# Replacements in an antibody Fv directed at the S1 domain of exoribonuclease 2

The starting design was an antibody Fv modelled against the S1 motif domain of exoribonuclease 2 from Buchnera aphidicola subsp. Baizongia pistaciae. Structures and outcomes alike were computed rather than measured, so every verdict on binding was a prediction.

Target: KNSFNAEIIDVFRSGIRVRSLKNGANIFIPSSFLHNIRNELLCHQDQGIVYINDKKMYSVSDIIQVKLINIRTQTRNLIGKPV

Starting design: VH: QVQLQQSDAELVKPGASVKISCKASGYTFTDYIMHWVKQKPEQGLEWIGYIYTYSGGTKYNEKFKGKATLTADKSSSTAYMQLNSLTSEDSAVYFCKMGSGRYWGQGTTLTVSS VL: DIVMTQSQKFMSTSLGNRVSVTCKASQNVRTYVAWFQQKPGQSPKTLIYSASTRQSGVPDRFTGSGSGTDFTLTINNVQSEDLAEYFCQQARQPPRTFGGGTKLEIK

Co-folded model of the target and the binder:
Amino acid sequence: KNSFNAEIIDVFRSGIRVRSLKNGANIFIPSSFLHNIRNELLCHQDQGIVYINDKKMYSVSDIIQVKLINIRTQTRNLIGKPV
Amino acid sequence: QVQLQQSDAELVKPGASVKISCKASGYTFTDYIMHWVKQKPEQGLEWIGYIYTYSGGTKYNEKFKGKATLTADKSSSTAYMQLNSLTSEDSAVYFCKMGSGRYWGQGTTLTVSS
Amino acid sequence: DIVMTQSQKFMSTSLGNRVSVTCKASQNVRTYVAWFQQKPGQSPKTLIYSASTRQSGVPDRFTGSGSGTDFTLTINNVQSEDLAEYFCQQARQPPRTFGGGTKLEIK
């Protein structure tokens, strides 16, 4: 079990960036991990909000549980998903 | 229980404006986009637009830009649609609809008559 | 604008039968289609969203299928209360256009 709390700090078309409350690390969550592909996802970058099927699901400043999926040593990218 | 309670039927004269309300209860109002839909007798459904109840941002069907103005009041959990410069073509039943279509209001009949 | 076409305006069936209502989009809408039921004198009620996800409280004899441009609402074991008009709607992009509707009659 390796989930932790993180604060959503940015919303992009491609996903969200969160900051771990445990150690301050930045973690990217791709949009494909935010929803079932069958559902409409809308990322409002200028407002910092993600809607799924017209429901507000994620906002900048929200605290969510995240788990690490992958660490890319070449690019030093941390990839996560919500729990 | 989720409920969308719309304001009462309106009978108005051409050229007037009307403001139809849609009061939400049974859920967190700002969690869902609110849609507005027009239905004329013997005709299908037309999408008017929607409002992001959290931010106040709107999207409109081009046919209704200038005709309809959507607003939302978070403190009263109420969405509003104002229709301007009314003509007989605006006579219809108007519905609010929560999000992807979970719940619909009961409809508000607007009659524009000289 | 994306045109949603329901080619059958009227359909008749008997109790217990299976009926399929079709909807064709003028361009790819992925799975972003909803189906609504409107009984005479009532507001519409959501049956299906995301092409195949049944709304809470909707009987499982209603199923949705399709992706891309061709979509189907299937009603199994048709009941007398299914007398209604059925509409599809795409949610891929504004304006979120509706199909013209299909009126189902029960013989």
């Amino acid at each position: 079990k390796n989930s932790f709390n993180a604060e959503i700090i940015d919303v992009f078309r491609s996903g969200i960036r969160v900051r771990s409350l445990k150690n301050g690390a930045n973690i990217f969550i791709p949009s494909s991990f935010l929803h079932n592909i069958r559902n409409e996802l809308l990322c409002h970058q200028d407002q910092g909000i993600v809607y799924i099927n017209d429901k507000k699901m994620y906002s900048v400043s929200d605290i969510i549980q995240v788990k690490l999926i992958n660490i890319r040593t070449q690019t030093r990218n941390l990839i996560g998903k919500p729990v | 229980q989720v409920q969308l309670q719309q304001s009462d039927a309106e009978l108005v004269k051409p050229g007037a404006s009307v403001k139809i309300s849609c009061k939400a209860s049974g859920y967190t109002f700002t969690d869902y986009i609110m849609h507005w839909v027009k239905q004329k007798p013997e005709q299908g459904l037309e999408w008017i637009g929607y409002i992001y109840t959290y931010s106040g941002g709107t999207k409109y069907n081009e046919k209704f830009k200038g005709k309809a103005t959507l607003t939302a009041d978070k403190s009263s959990s109420t969405a509003y649609m104002q229709l301007n410069s009314l003509t007989s073509e605006d006579s219809a039943v108007y519905f609010c609809k929560m999000g992807s279509g979970r719940y619909w209001g009961q409809g508000t009949t607007l009659t524009v008559s000289s | 604008d994306i045109v949603m076409t329901q080619s059958q305006k009227f359909m008749s069936t008997s109790l217990g039968n299976r009926v399929s209502v079709t909807c064709k989009a003028s361009q790819n809408v992925r799975t972003y289609v909803a189906w609504f039921q409107q009984k005479p004198g009532q507001s519409p009620k959501t049956l299906i969203y995301s092409a195949s996800t049944r709304q809470s409280g909707v009987p499982d004899r209603f199923t949705g299928s399709g992706s891309g441009t061709d979509f189907t609402l299937t009603i199994n074991n048709v009941q007398s209360e299914d007398l209604a008009e059925y509409f599809c709607q795409q949610a891929r992009q504004p304006p979120r256009t509706f199909g013209g509707g299909t009126k189902l009659e029960i013989k």

Numbering is sequential along each chain; binder residues are marked VH or VL.

VH lay against the target's strands and the loop containing Asp54. VH Asp31 and Ile33 formed backbone hydrogen bonds with target Lys56 and Asp54, respectively, while VH His35 and Ser100 also bonded to Asp54. VH Tyr52 and Tyr54 covered neighbouring strand residues. VL met the target loop from Arg38 to Glu40, and VL Arg96 formed salt bridges with target Glu40 and Asp54. This design was the first incumbent against which candidates were compared.

## VH Ile33Leu + VH Ser100Gly

This pair was predicted to bind worse and was set aside. VH Leu33 preserved isoleucine's packing on target Tyr51 and Asp54 and its backbone bond. VH Gly100 still bonded to Asp54 but lost serine's packing on Asn53. That loss was a plausible cause, although the pair could not separate the replacements.

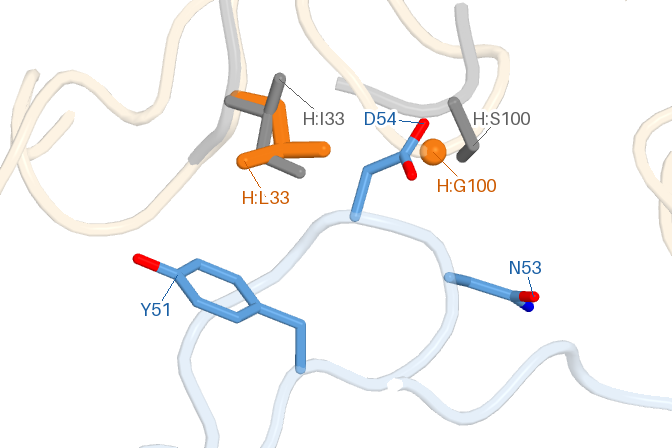
VH Ile33Leu + VH Ser100Gly near target Tyr51, Asn53 and Asp54, with old side chains gray, new ones orange and target residues blue. Only one of the repeated predictions is pictured each time, with dashes for its possible hydrogen bonds; the text follows the consensus of the predictions, so the two can differ.

## VL Thr53Asp

The replacement was predicted to be neutral. Threonine had no consistent target contact, whereas aspartate formed a salt bridge with target Arg38. VL Tyr32 also gained packing on Arg38, and VH Ser55 on Gln47. The cost of stripping water from the charges may have offset their attraction. The incumbent stayed.

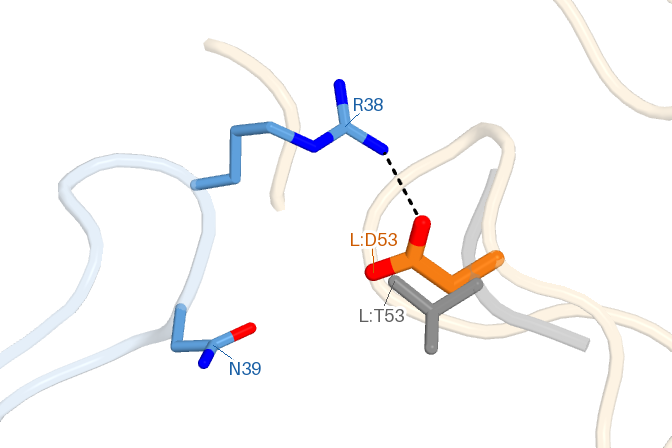
VL Thr53Asp beside target Arg38 and Asn39.

## VH Gly57Asp + VL Ala91Ser

The modelled interface deteriorated sharply. VH Gly57 had made no persistent contact, and VL Ala91 had only grazed target Glu40. The candidate could not be placed reliably, leaving its contacts unknown, and was dropped.

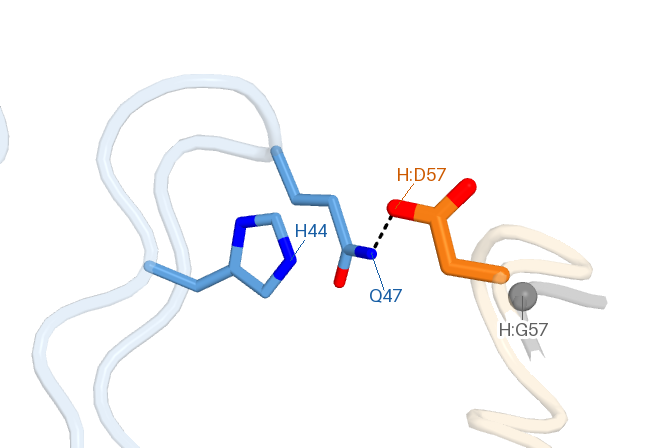
VH Gly57Asp with target His44 and Gln47.

## VH Thr30Asp + VH Ile33Tyr

Together these were predicted to impair binding severely, and neither was kept. VH Thr30 had brushed target Lys56, while VH Ile33 had rested on Tyr51 and Asp54. No dependable pose emerged. An aromatic ring may have crowded the isoleucine's site, but the aspartate could also have contributed.

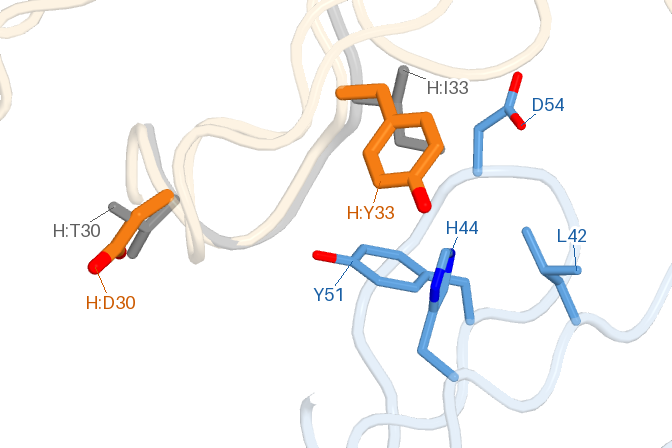
VH Thr30Asp + VH Ile33Tyr laid onto the earlier design's pose, with target Leu42, His44, Tyr51 and Asp54.

## VH Gly57Asp

Alone, this replacement was predicted to be strongly deleterious, again leaving the pose uncertain. It was therefore sufficient for a large decline without VL Ala91Ser. Glycine fits tight spaces and adopts backbone angles unfavorable to other residues, either of which could have mattered here despite its lack of steady contacts. It was retained.

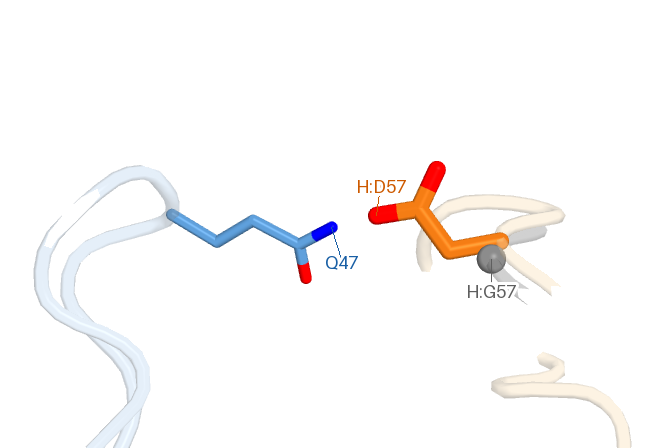
VH Gly57Asp laid onto the earlier design's pose, near target Gln47.

## VH Ser100Gly

This candidate was predicted to bind much worse and was discarded. The serine had packed on target Asn53 and bonded through its backbone to Asp54; with glycine, no trustworthy arrangement was found. Removing the side chain may have loosened CDR-H3. The result implicated this replacement in the first candidate's decline, though the contacts did not explain why that pair had suffered less.

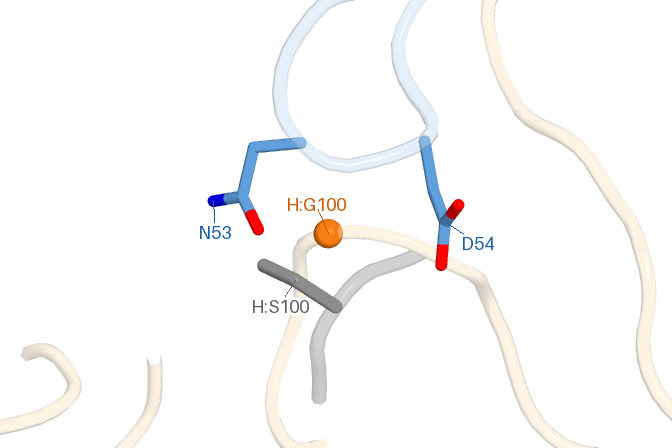
VH Ser100Gly beside target Asn53 and Asp54.

## VH Tyr52Leu

The modelled interface improved greatly, and this candidate became the incumbent. Tyrosine had packed on target Leu42, His44 and Tyr51 and hydrogen-bonded to His44. Leucine gave up that bond and the Leu42 contact, kept the packing on His44 and Tyr51, and reached Gln47.

Across the interface, VL Tyr32 gained a hydrogen bond to the backbone of target Ile37 and packing on Arg38. These distant changes suggested that the smaller nonpolar side chain let the whole Fv settle more favorably, outweighing the lost bond.

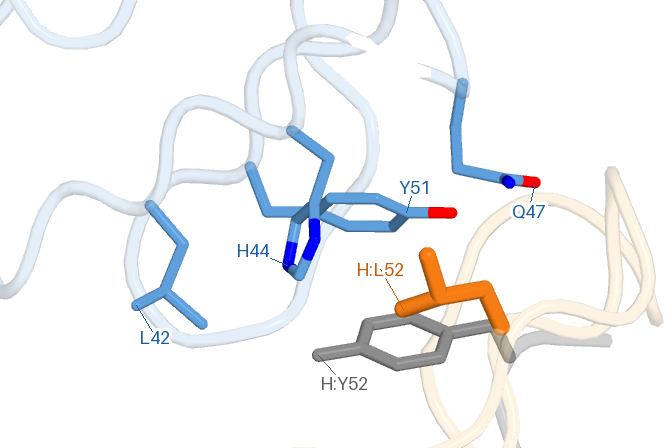
VH Tyr52Leu among target Leu42, His44, Gln47 and Tyr51.

## VH Gly56Glu + VL Arg96Pro

Predicted binding was far worse than the incumbent's, and the pair was rejected. VH Gly56 had lacked a regular contact, but VL Arg96 had bridged target Glu40 and Asp54. Proline could not neutralize those carboxylates, a likely penalty. With no reliable pose and neither replacement tried alone, the cause remained unassigned.

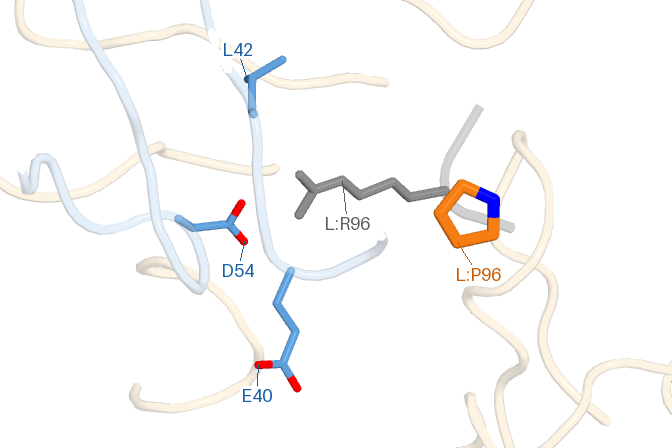
VL Arg96Pro near target Glu40, Leu42 and Asp54.

## VH Ile33Leu + VL Thr53Asp

This combination was predicted to improve binding, and both replacements joined VH Leu52 in the new incumbent. VH Leu33 kept isoleucine's contacts with target Tyr51 and Asp54, while VL Asp53 added the Arg38 salt bridge that threonine had lacked.

The aspartate had been neutral in the starting design, and the leucine was never tried alone. The gain could thus have reflected a better-shaped side chain, a salt bridge worth more in the changed background, or both.

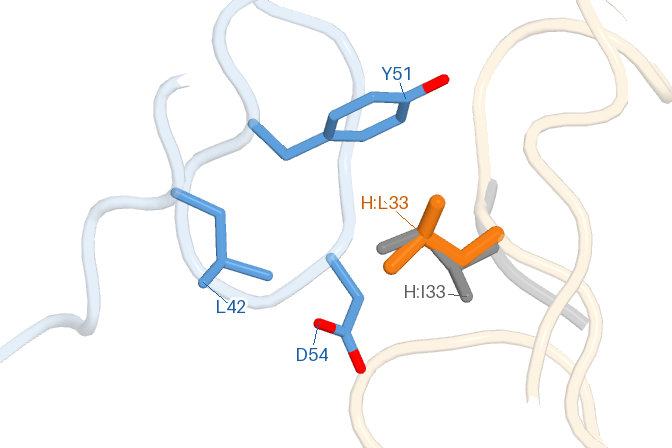
VH Ile33Leu beside target Leu42, Tyr51 and Asp54.

## VH Tyr54Phe

The modelled interface was essentially unaffected. Phenylalanine packed on target Ile49 and Lys56 just as tyrosine had, suggesting that the ring did the work and the hydroxyl added little. The incumbent kept its tyrosine.

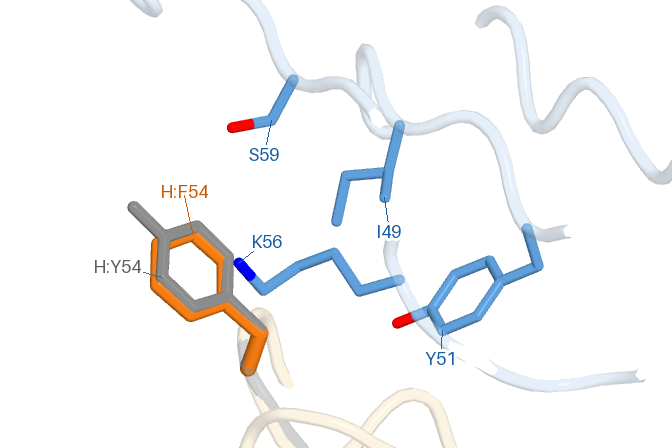
VH Tyr54Phe with target Ile49, Tyr51, Lys56 and Ser59.

## VL Tyr32Asp + VL Ser50Gly

These replacements were predicted to be highly deleterious and were not carried forward. VL Tyr32 had bonded to the backbone of target Ile37 and covered Arg38, Asn39 and Glu40; aspartate made only glancing contact with Arg38 and Glu40. VL Gly50 kept the backbone bond to Arg38 but lost serine's bond to Asn39, and VL Thr31 lost its bond to the Arg38 backbone. Repulsion from Glu40 may have compounded this weakened hold on the loop.

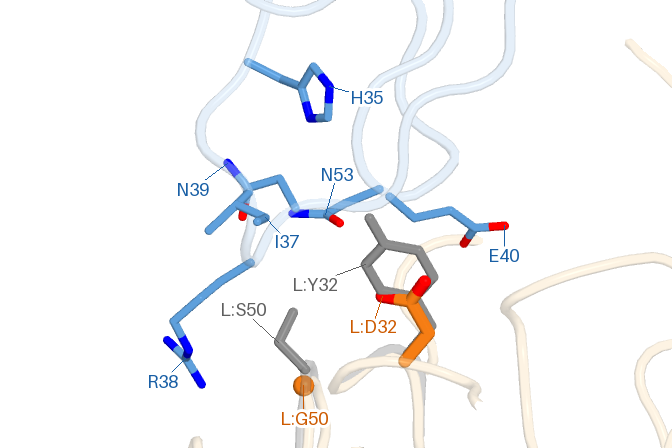
VL Tyr32Asp + VL Ser50Gly with target His35, Ile37, Arg38, Asn39, Glu40 and Asn53.

## VH Gly57Ser

Even this small replacement was predicted to impair binding greatly. In the incumbent, the backbone of VH Gly57 hydrogen-bonded to target Gln47. Serine packed against Gln47 instead, and VH Tyr50 lost its bond to target His44. As with aspartate, adding a side chain apparently disturbed the fit of CDR-H2, so glycine stayed.

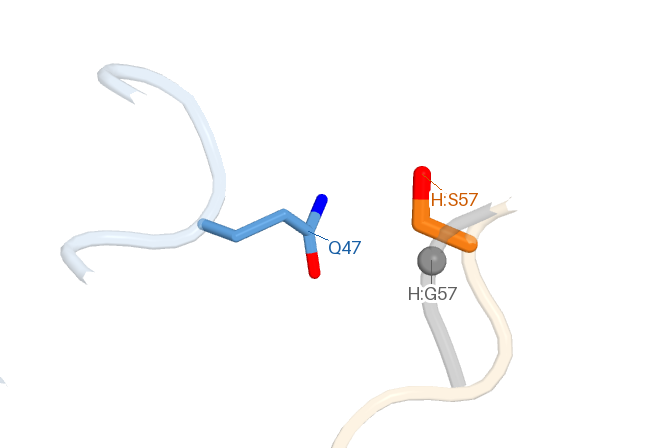
VH Gly57Ser beside target Gln47.

## VL Tyr32Ser

This candidate was predicted to bind about as well as the incumbent, which remained in place. Serine exchanged tyrosine's broad loop contacts for a hydrogen bond to target Glu40. VL Arg92 took over the Glu40 salt bridge from VL Arg96, while VL Ser50 lost its bond to Asn39.

The new polar contacts seemingly compensated for the ring. The earlier decline with VL Tyr32Asp + VL Ser50Gly was therefore more plausibly due to the negative charge, the glycine or both than to removal of tyrosine alone.

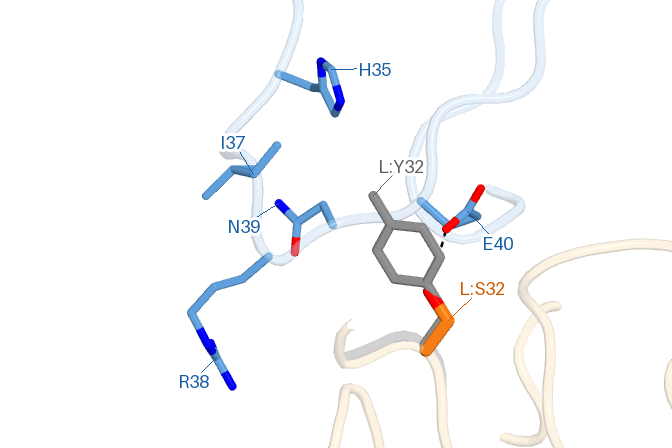
VL Tyr32Ser with target His35, Ile37, Arg38, Asn39 and Glu40.

## VH Leu33Val

With valine, the modelled interface deteriorated markedly, and leucine was retained. Valine still packed on target Tyr51 and Asp54 and kept the backbone bond. VH His35 gained packing on Asp54 and VL Thr31 on Arg38, but VH Leu52 lost touch with Gln47. These shifts hardly explained so large a decline; valine, smaller than leucine or isoleucine, may have underfilled the site.

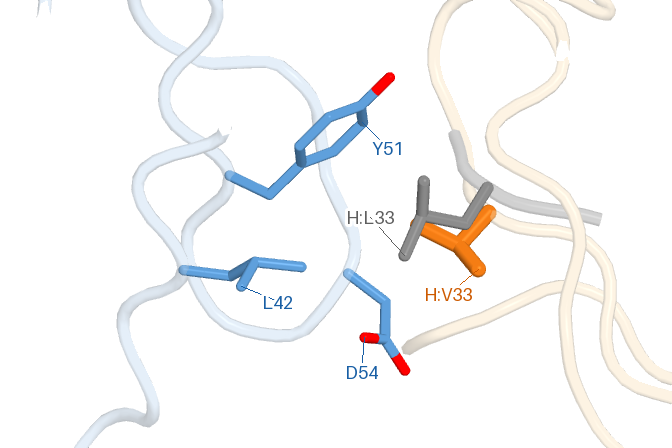
VH Leu33Val near target Leu42, Tyr51 and Asp54.

## VH Tyr32Trp + VH Gly57Met

The pair was predicted to bind far worse and was not adopted. VH Trp32 extended tyrosine's packing on target Lys55 to Asp54. VH Met57 packed on target His44 and Gln47, but glycine's backbone bond to Gln47 disappeared, as did the bond from VH Tyr50 to His44. The same losses had accompanied VH Gly57Ser, pointing toward position 57, although tryptophan's effect was not isolated.

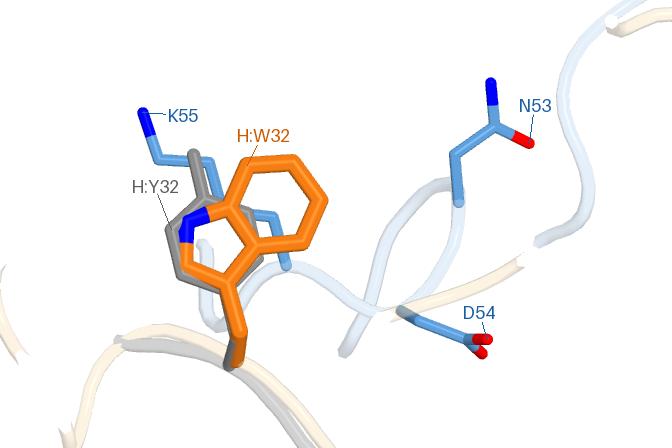
VH Tyr32Trp beside target Asn53, Asp54 and Lys55.

## The resulting design

The best design carried VH Ile33Leu + VH Tyr52Leu + VL Thr53Asp. It was predicted to bind much better than the start, with moderate confidence in the modelled interface.

Final design: VH: QVQLQQSDAELVKPGASVKISCKASGYTFTDYLMHWVKQKPEQGLEWIGYILTYSGGTKYNEKFKGKATLTADKSSSTAYMQLNSLTSEDSAVYFCKMGSGRYWGQGTTLTVSS VL: DIVMTQSQKFMSTSLGNRVSVTCKASQNVRTYVAWFQQKPGQSPKTLIYSASDRQSGVPDRFTGSGSGTDFTLTINNVQSEDLAEYFCQQARQPPRTFGGGTKLEIK

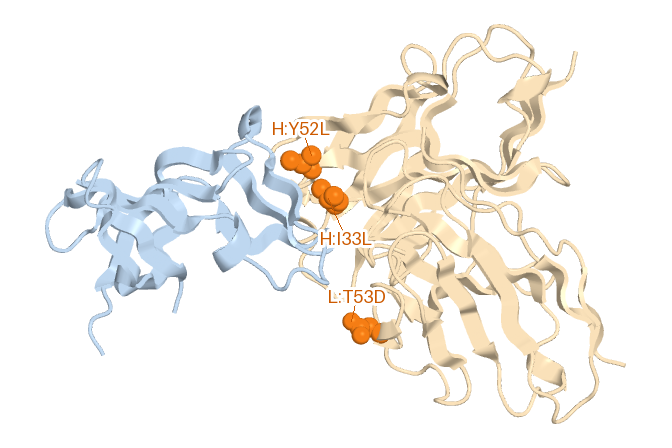
The final complex, with the target pale blue, the binder pale orange and side chains differing from the start as orange spheres.

## What the predictions favored at this target

On the strand face, the predictions favored medium-sized nonpolar side chains: leucine at VH 52 against target His44, Gln47 and Tyr51, and leucine at VH 33, clearly preferred to valine, against Tyr51 and Asp54. Either tyrosine or phenylalanine served at VH 54, over Ile49 and Lys56.

Polar contacts surrounded this packing. VH Asp31 and Leu33 paired with the target backbone, VH His35 bonded to Asp54, and VH Ser100 met Asn53. VL Arg96 complemented Glu40 and Asp54, while VL Asp53 paired with Arg38, though its separate benefit was unproven. VL 32 accepted tyrosine or serine.

The predictions argued most clearly against adding a side chain at VH 57, removing the one at VH 100 or shortening the one at VH 33. Tyrosine at VH 33, proline at VL 96 and aspartate at VL 32 were also suspect, but appeared only in pairs. Overall, the models favored close fit and complementary polar groups over added bulk.